The binder covered a helical surface on a ferritin family protein from Gammaproteobacteria, where exposed phenylalanine and leucine side chains lay among many glutamates and a few basic residues.

Target sequence: MIDDLERFLRLAAKLESDAADGYARLAEAMRADGHDEVAEMFAKFGEFSRLHLAEVQGLQSEELGREFDPRADDPQWPDAHSPENPLALAPLADITSRGAIDMALETERRACDFYSAVAGQTRSDRVQELAQMFAEEEGEHVEHLERWLERLDPQ

Starting binder, an 87-residue minibinder: PSLAELLERAASSEEDAEELFEEIARQDPDLFPFARSVYRIAERVVERAQRGGHPGVSREAVLREAAFLLAAGDLRGVREFLERVLQ

Predicted starting complex, target first:
Amino acid sequence: MIDDLERFLRLAAKLESDAADGYARLAEAMRADGHDEVAEMFAKFGEFSRLHLAEVQGLQSEELGREFDPRADDPQWPDAHSPENPLALAPLADITSRGAIDMALETERRACDFYSAVAGQTRSDRVQELAQMFAEEEGEHVEHLERWLERLDPQ
Amino acid sequence: PSLAELLERAASSEEDAEELFEEIARQDPDLFPFARSVYRIAERVVERAQRGGHPGVSREAVLREAAFLLAAGDLRGVREFLERVLQ
């Protein structure tokens, strides 16, 4: 249960920072393999993750009086809901466009599930509000990536 | 409207900012998932700036500039601009 605004904002920043790094890895892998359109899509998701990170760090500054560097921070994840980032850990050698989008979908679904669970369980009105907004944004990314899968492999 | 026309409209009218985000989404499906999110983030940034130390920040001016940068595909520029609004 995440009721503490500081803990929530530190976790959110870590999640967005890891996503930004993962999307950069996917974009590089797709460019190296000649999948320029998919690479540009991942680059845009990466830049958006950095935009969202900047928003979260702005909230840290405004509401907590300081920013946390997500690369140096070690916030405690809930054991049952720890969203390991598959983009940060998975090997990317010989990954296909389909495989890369599947990994991005898993990451975005985990982020959406994390924020949705927090919004539904937290006792903090402020945490609930932010988690709900972030869950909605992540859900839109899931929908977009699902459309990309259909575009690459129409049945 | 062309991208050039969207950029010109962004420079010329405060009342068109929401329409610019909708038109960007309509014209470029690769920017569609970011248009609504950038719009919402920019609105939250304006609200924070106005509550904070910048009550004179114009909602429409911030939204127009964010739309302009998004229409150019410059999401990094959107982020850097919005960070400056809060400074």

The binder's third helix ran across the target's Phe48 and Leu51, with arginines reaching to the target's Glu55, Glu62, Glu137 and Glu140. Its fifth helix lay beside the target's Lys44, Glu47 and Arg50. Nothing was measured in a laboratory: every structure was modelled, and every effect was judged from the predicted interface. All edits were to the binder, each variant being built on the working design, the best one so far.

## Variant 1: F34Y and L75E

The binder's Phe34 rested against the target's Lys44, Phe45 and Phe48, and its Leu75, in helix 5, against Lys44 and Glu47. The pair was a predicted regression from the working design and was dropped.

Tyr34 traded the target's Lys44 for His141. Glu75 formed a salt bridge with that lysine but approached the target's Glu40. Charge repulsion or a hydroxyl in a greasy pocket may have been responsible.

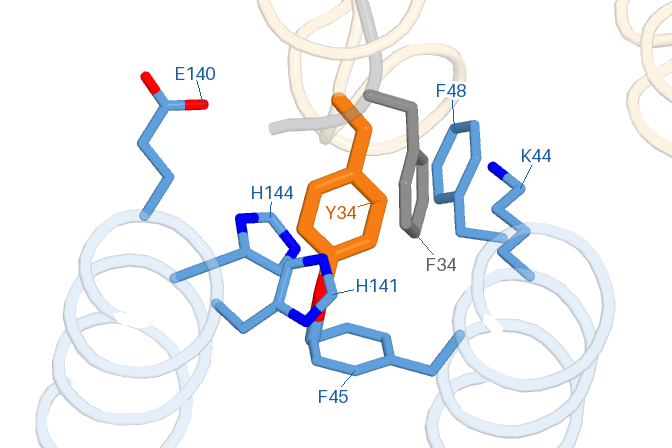
F34Y near the target's Lys44, Phe45, Phe48 and His141, with the old side chain gray, the new one orange and target residues blue. Here and below, any dashes link polar atoms that lie close in one sampled model; the text counts only contacts that most of the models share.

## Variant 2: F32Y and R48E

In helix 3, Phe32 grazed the target's Arg147, while Arg48 lay over the target's Gly58 and paired with Glu62. With these edits introduced, binding was predicted to stay about the same, and neither was kept.

Tyr32 remained peripheral and Glu48 made no lasting contact. The binder's Arg44 switched from the target's Glu55 to Glu62, and its Arg40 took up Glu55, which may have compensated.

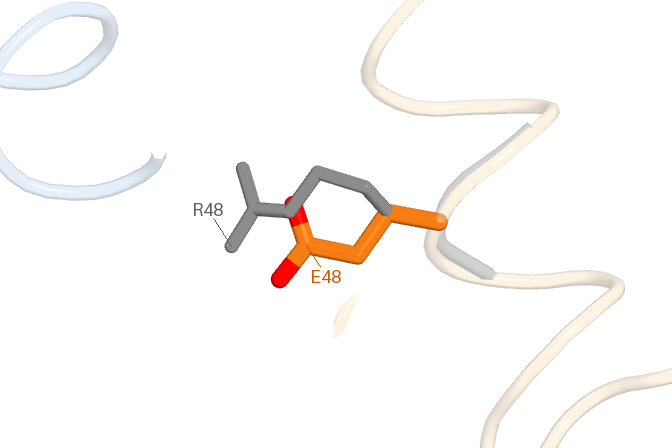
R48E, with the old binder laid onto the new pose and no target residue near enough to draw.

## Variant 3: S58D and R76K

The binder's Ser58 sat in a loop without steady contacts, and its Arg76, in helix 5, leaned on the target's Glu47. Once edited, the binder was expected to grip about as tightly as the working design, which stayed unchanged.

Asp58 found no partner. Lys76 only brushed the target's Glu47, but retaining a positive charge there may have sufficed.

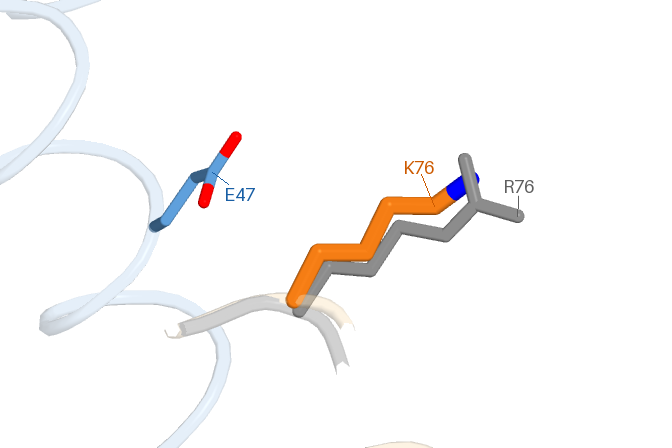
R76K beside the target's Glu47.

## Variant 4: F34D and R76H

These edits replaced the ring touching the target's Lys44, Phe45 and Phe48, and the arginine beside its Glu47. The computed result was a step back, and both were discarded.

His76 still met the target's Glu47. Asp34 retained only Phe48 and brought negative charge near the target's Glu140. Putting a carboxylate in an aromatic patch was the likelier cost, though it was not tested alone.

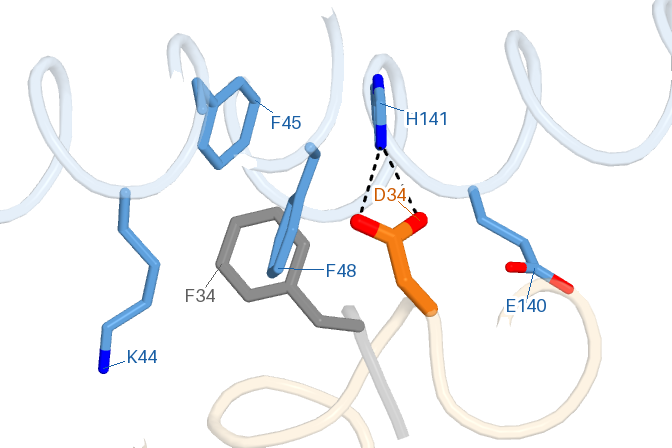
F34D among the target's Lys44, Phe45, Phe48, Glu140 and His141.

## Variant 5: V38L and R44F

Along helix 3, Val38 scarcely reached the target's Leu51, and Arg44 formed a salt bridge with the target's Glu55. With both edits, binding was predicted to improve, and this became the working design.

The longer Leu38 reached the target's Phe48 and Leu51. Phe44 spread across the target's Glu55, Gly58, Leu59 and Glu62, while the binder's Arg40 took over the bridge to Glu55. The pair probably buried more nonpolar surface without leaving that glutamate unpaired.

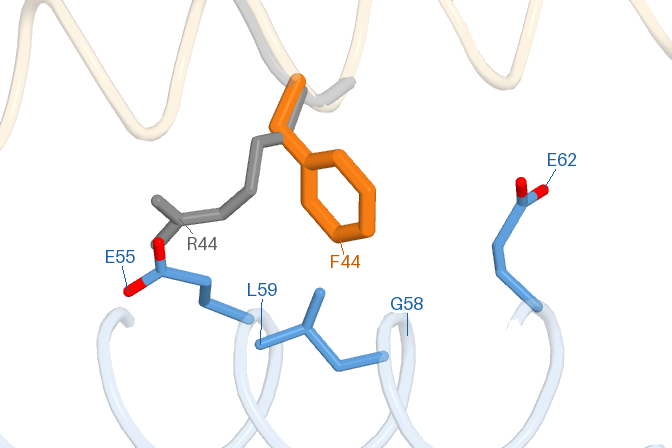
R44F by the target's Glu55, Gly58, Leu59 and Glu62, with the old binder laid onto the new pose.

## Variant 6: I41H and R79L

Ile41, in helix 3, touched the target's Leu51 and Glu55. Arg79, in helix 5, paired with the target's Glu47 and lay along Arg50 and Leu51. Once both were replaced, the modelled grip was far looser, and the variant was set aside.

His41 hydrogen-bonded to the target's Glu55 and met Phe48, Leu51 and His52, but the binder's Arg40 lost its bridge to Glu55. Leu79 touched the target's Glu47 without being able to pair with its charge. Losing these bridges and burying a polar ring plausibly outweighed the new contacts.

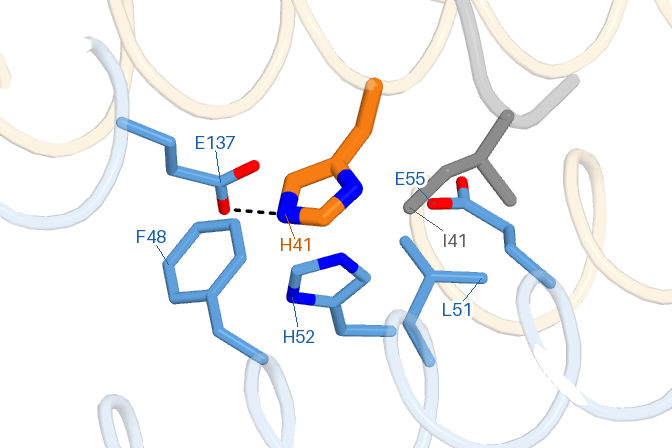
I41H among the target's Phe48, Leu51, His52 and Glu55.

## Variant 7: S13A and P29E

Both positions lay in loops: Ser13 had no stable contact, and Pro29 skimmed the target's His144 and Arg147. The prediction showed essentially no change, so neither edit was carried forward.

Ala13 stayed out of contact, while Glu29 gained a salt bridge with the target's Arg151. Such bridges at an exposed rim often add little, since water already satisfies both charges.

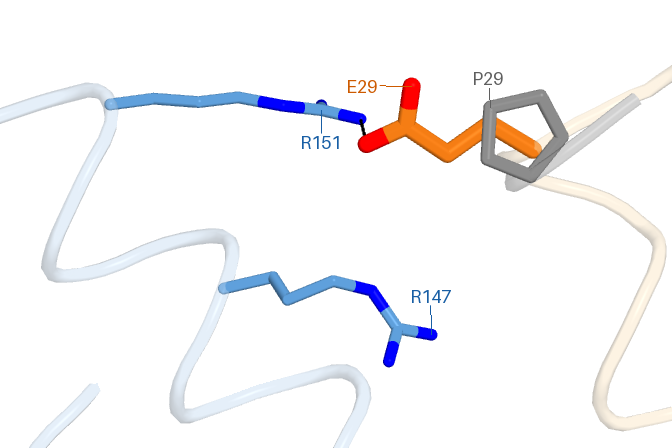
P29E near the target's Arg147 and Arg151.

## Variant 8: L31I and R51Y

The loop residue Leu31 rested on the target's Lys44, and Arg51, in helix 3, paired with the target's Glu62. With these edits, binding was predicted to weaken, and they were not retained.

Neither new side chain held a contact, and the binder's Arg48 also left the target's Glu62. The interface had apparently lost support at both ends.

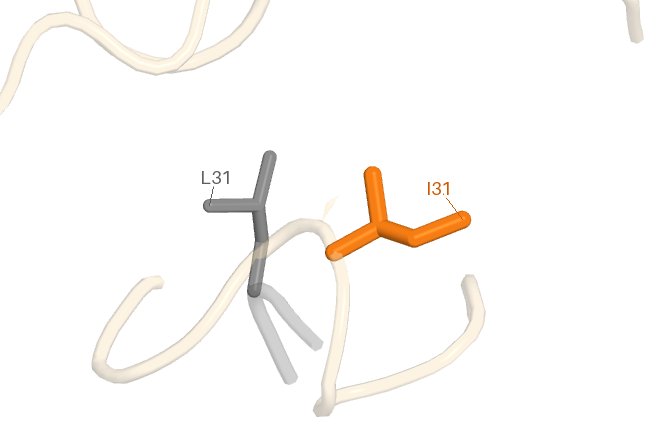
L31I, with the old binder laid onto the new pose and no target residue within drawing range.

## Variant 9: F44D and E65Q

Phe44 covered the target's Glu55, Gly58, Leu59 and Glu62, whereas Glu65, in helix 4, had no steady partner. Once edited, the binder was expected to hold more loosely, so the working design stood.

Gln65 remained out of contact. Asp44 gave up the ring's contacts and sat near the target's Glu62, making repulsion a likely cause.

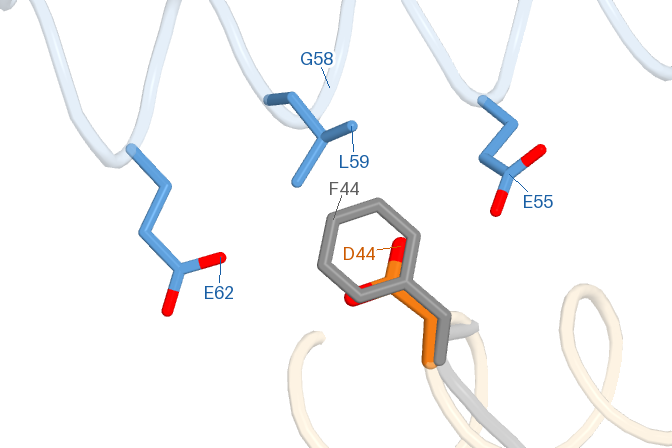
F44D facing the target's Glu55, Gly58, Leu59 and Glu62.

## Variant 10: R40K and R48D

Arg40 bridged the target's Glu55 and Glu137 and touched Met133, while Arg48 lay against the target's Gly58 and Glu62. This pair was a large predicted regression and was dropped.

Lys40 merely grazed the target's Glu136 and Glu137, and Asp48 sat near the like-charged Glu62. Since an acid at binder position 48 had been tolerated in variant 2, losing arginine's broad, two-way reach at 40 may have mattered more, although the working design had changed in between.

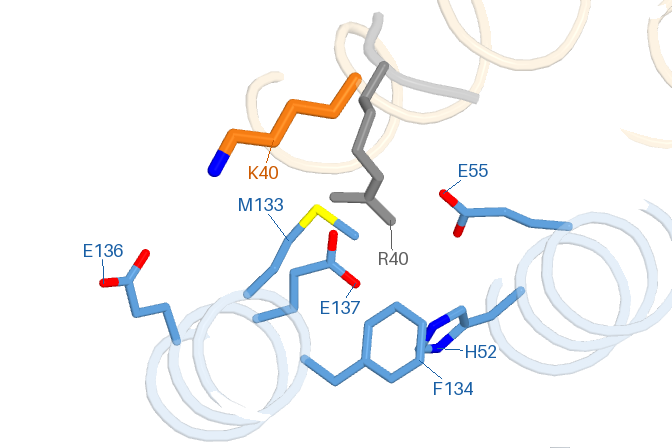
R40K near the target's Glu55, Met133, Glu136 and Glu137.

## Variant 11: R48Q and R76E

Arg48 contacted the target's Gly58 and Glu62, and Arg76 now formed a salt bridge with its Glu47. With both replaced, binding was predicted to weaken sharply, and neither edit was kept.

Gln48 hardly reached its former partners, and Glu76 placed acid against acid at the target's Glu47. That reversal was a plausible cause, given that lysine had been tolerated there.

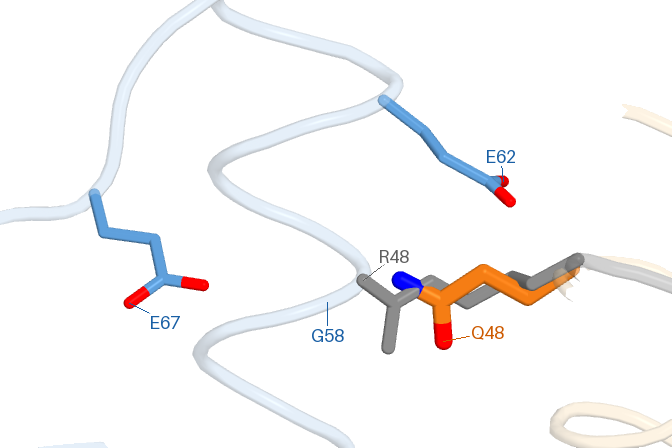
R48Q near the target's Gly58 and Glu62.

## Variant 12: F44Y and E47A

Phe44 lay across the target's surface from Glu55 to Glu62, while the binder's own Glu47, also in helix 3, made no steady contact. After the edits, the modelled grip was looser, and both were discarded.

Tyr44 hydrogen-bonded to the target's Glu62 and the backbone of Gly58 and Leu59, and Ala47 touched nothing. These contacts did not explain the decline.

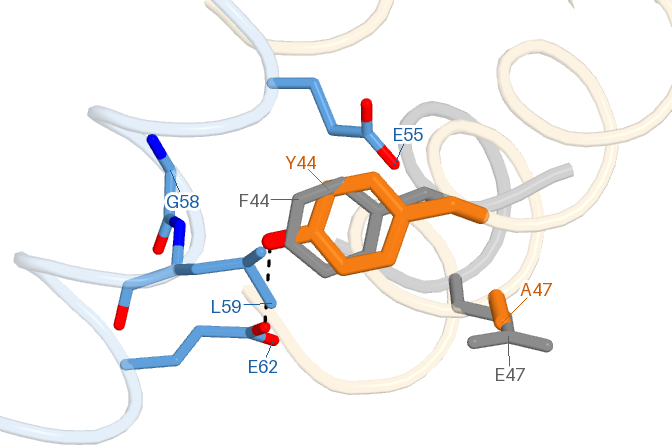
F44Y and E47A, shown with the target's Glu55, Gly58, Leu59 and Glu62.

## Variant 13: L38V and F44N

Leu38 sat on the target's Phe48 and Leu51, and Phe44 on Glu55, Gly58, Leu59 and Glu62. The computed outcome was about level with the working design, which was retained.

Val38 only brushed the target's Leu51, and Asn44 its Glu55. Losing so much contact at no clear cost cautioned against crediting variant 5 to burial alone. Removing Arg44, perhaps freeing the target's Glu55 for the binder's Arg40, may also have helped there.

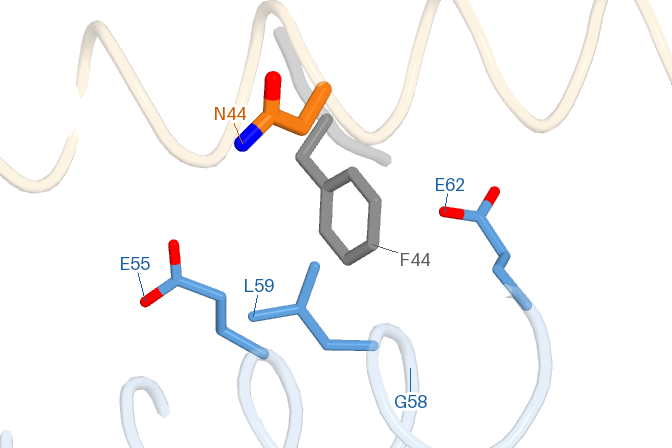
F44N beside the target's Glu55, Gly58, Leu59 and Glu62.

## Variant 14: F32R and R36K

Early in helix 3, Phe32 grazed the target's Glu140 and Arg147, and Arg36 paired with Glu140. With these edits, binding was predicted to improve, and both entered the working design.

Arg32 lay near the target's like-charged Arg147, and Lys36 just reached Glu136, so the contacts offered no explanation. Extra positive charge might have suited this glutamate-rich surface, but neither edit was isolated.

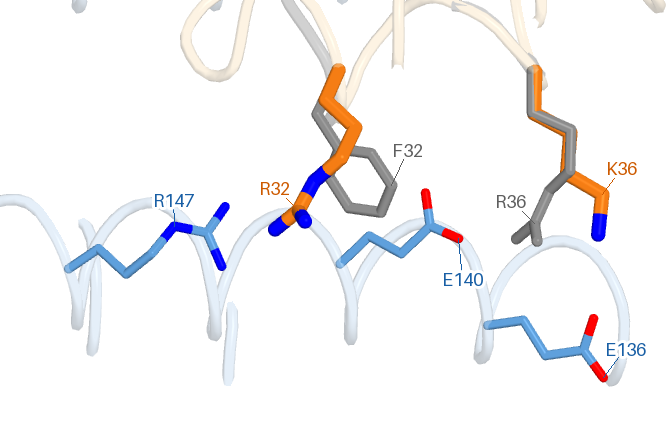
F32R and R36K near the target's Glu136, Glu140 and Arg147.

## Variant 15: L6K and S37G

Leu6, in helix 1, had no steady target contact. Ser37, in helix 3, touched the target's Phe48 and hydrogen-bonded to Glu137. Once edited, the binder was expected to grip about as tightly as before, and the edits were left out.

Lys6 found no partner, and Gly37 only skimmed the serine's two neighbours. The hydrogen bond seemed dispensable, perhaps offset by a new bridge from the binder's Arg48 to the target's Glu62.

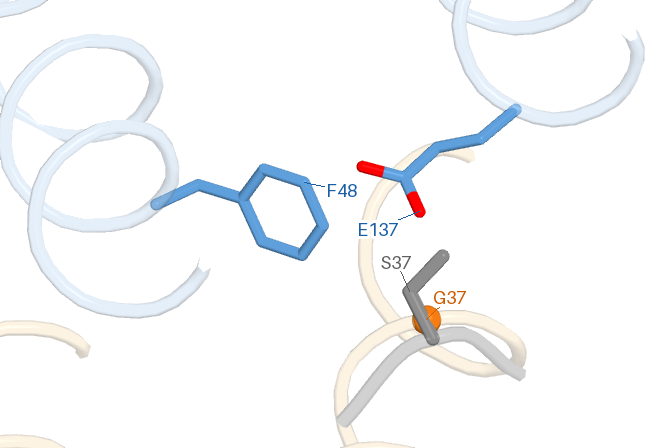
S37G beside the target's Phe48 and Glu137.

## What the target wanted

The best design was variant 14, carrying F32R, R36K, V38L and R44F. Its predicted binding was far better than the start's, and its interface was modelled with confidence.

Final binder: PSLAELLERAASSEEDAEELFEEIARQDPDLRPFAKSLYRIAEFVVERAQRGGHPGVSREAVLREAAFLLAAGDLRGVREFLERVLQ

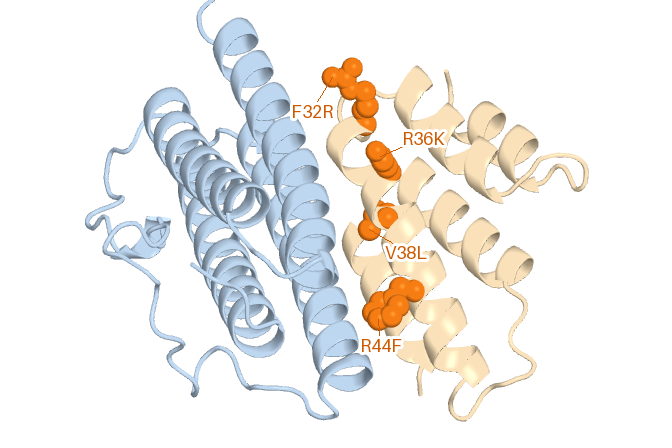
The final complex, with the target pale blue, the binder pale orange and side chains that differ from the start as orange spheres.

The predictions favored a nonpolar centre, with the binder's Phe34, Ile41 and Leu75 around the target's Phe48, and Leu31 against its Lys44. Leu38 and Phe44 extended that cover, although valine and asparagine together did about as well. Around the centre they favored positive side chains facing target glutamates: Arg40 between Glu55 and Glu137, Arg51 at Glu62, and Arg79 with a basic residue at 76 beside Glu47. Arg32 and Lys36 were favored as a pair, for unclear reasons.

Because edits came in pairs, each preference remained an inference. The predictions argued against acids at binder positions 34, 44, 75 and 76, more polar rings at 34, 41 and 44, and giving up the arginines at 40, 51 and 79. An added salt bridge or hydrogen bond did not, on its own, signal a better design.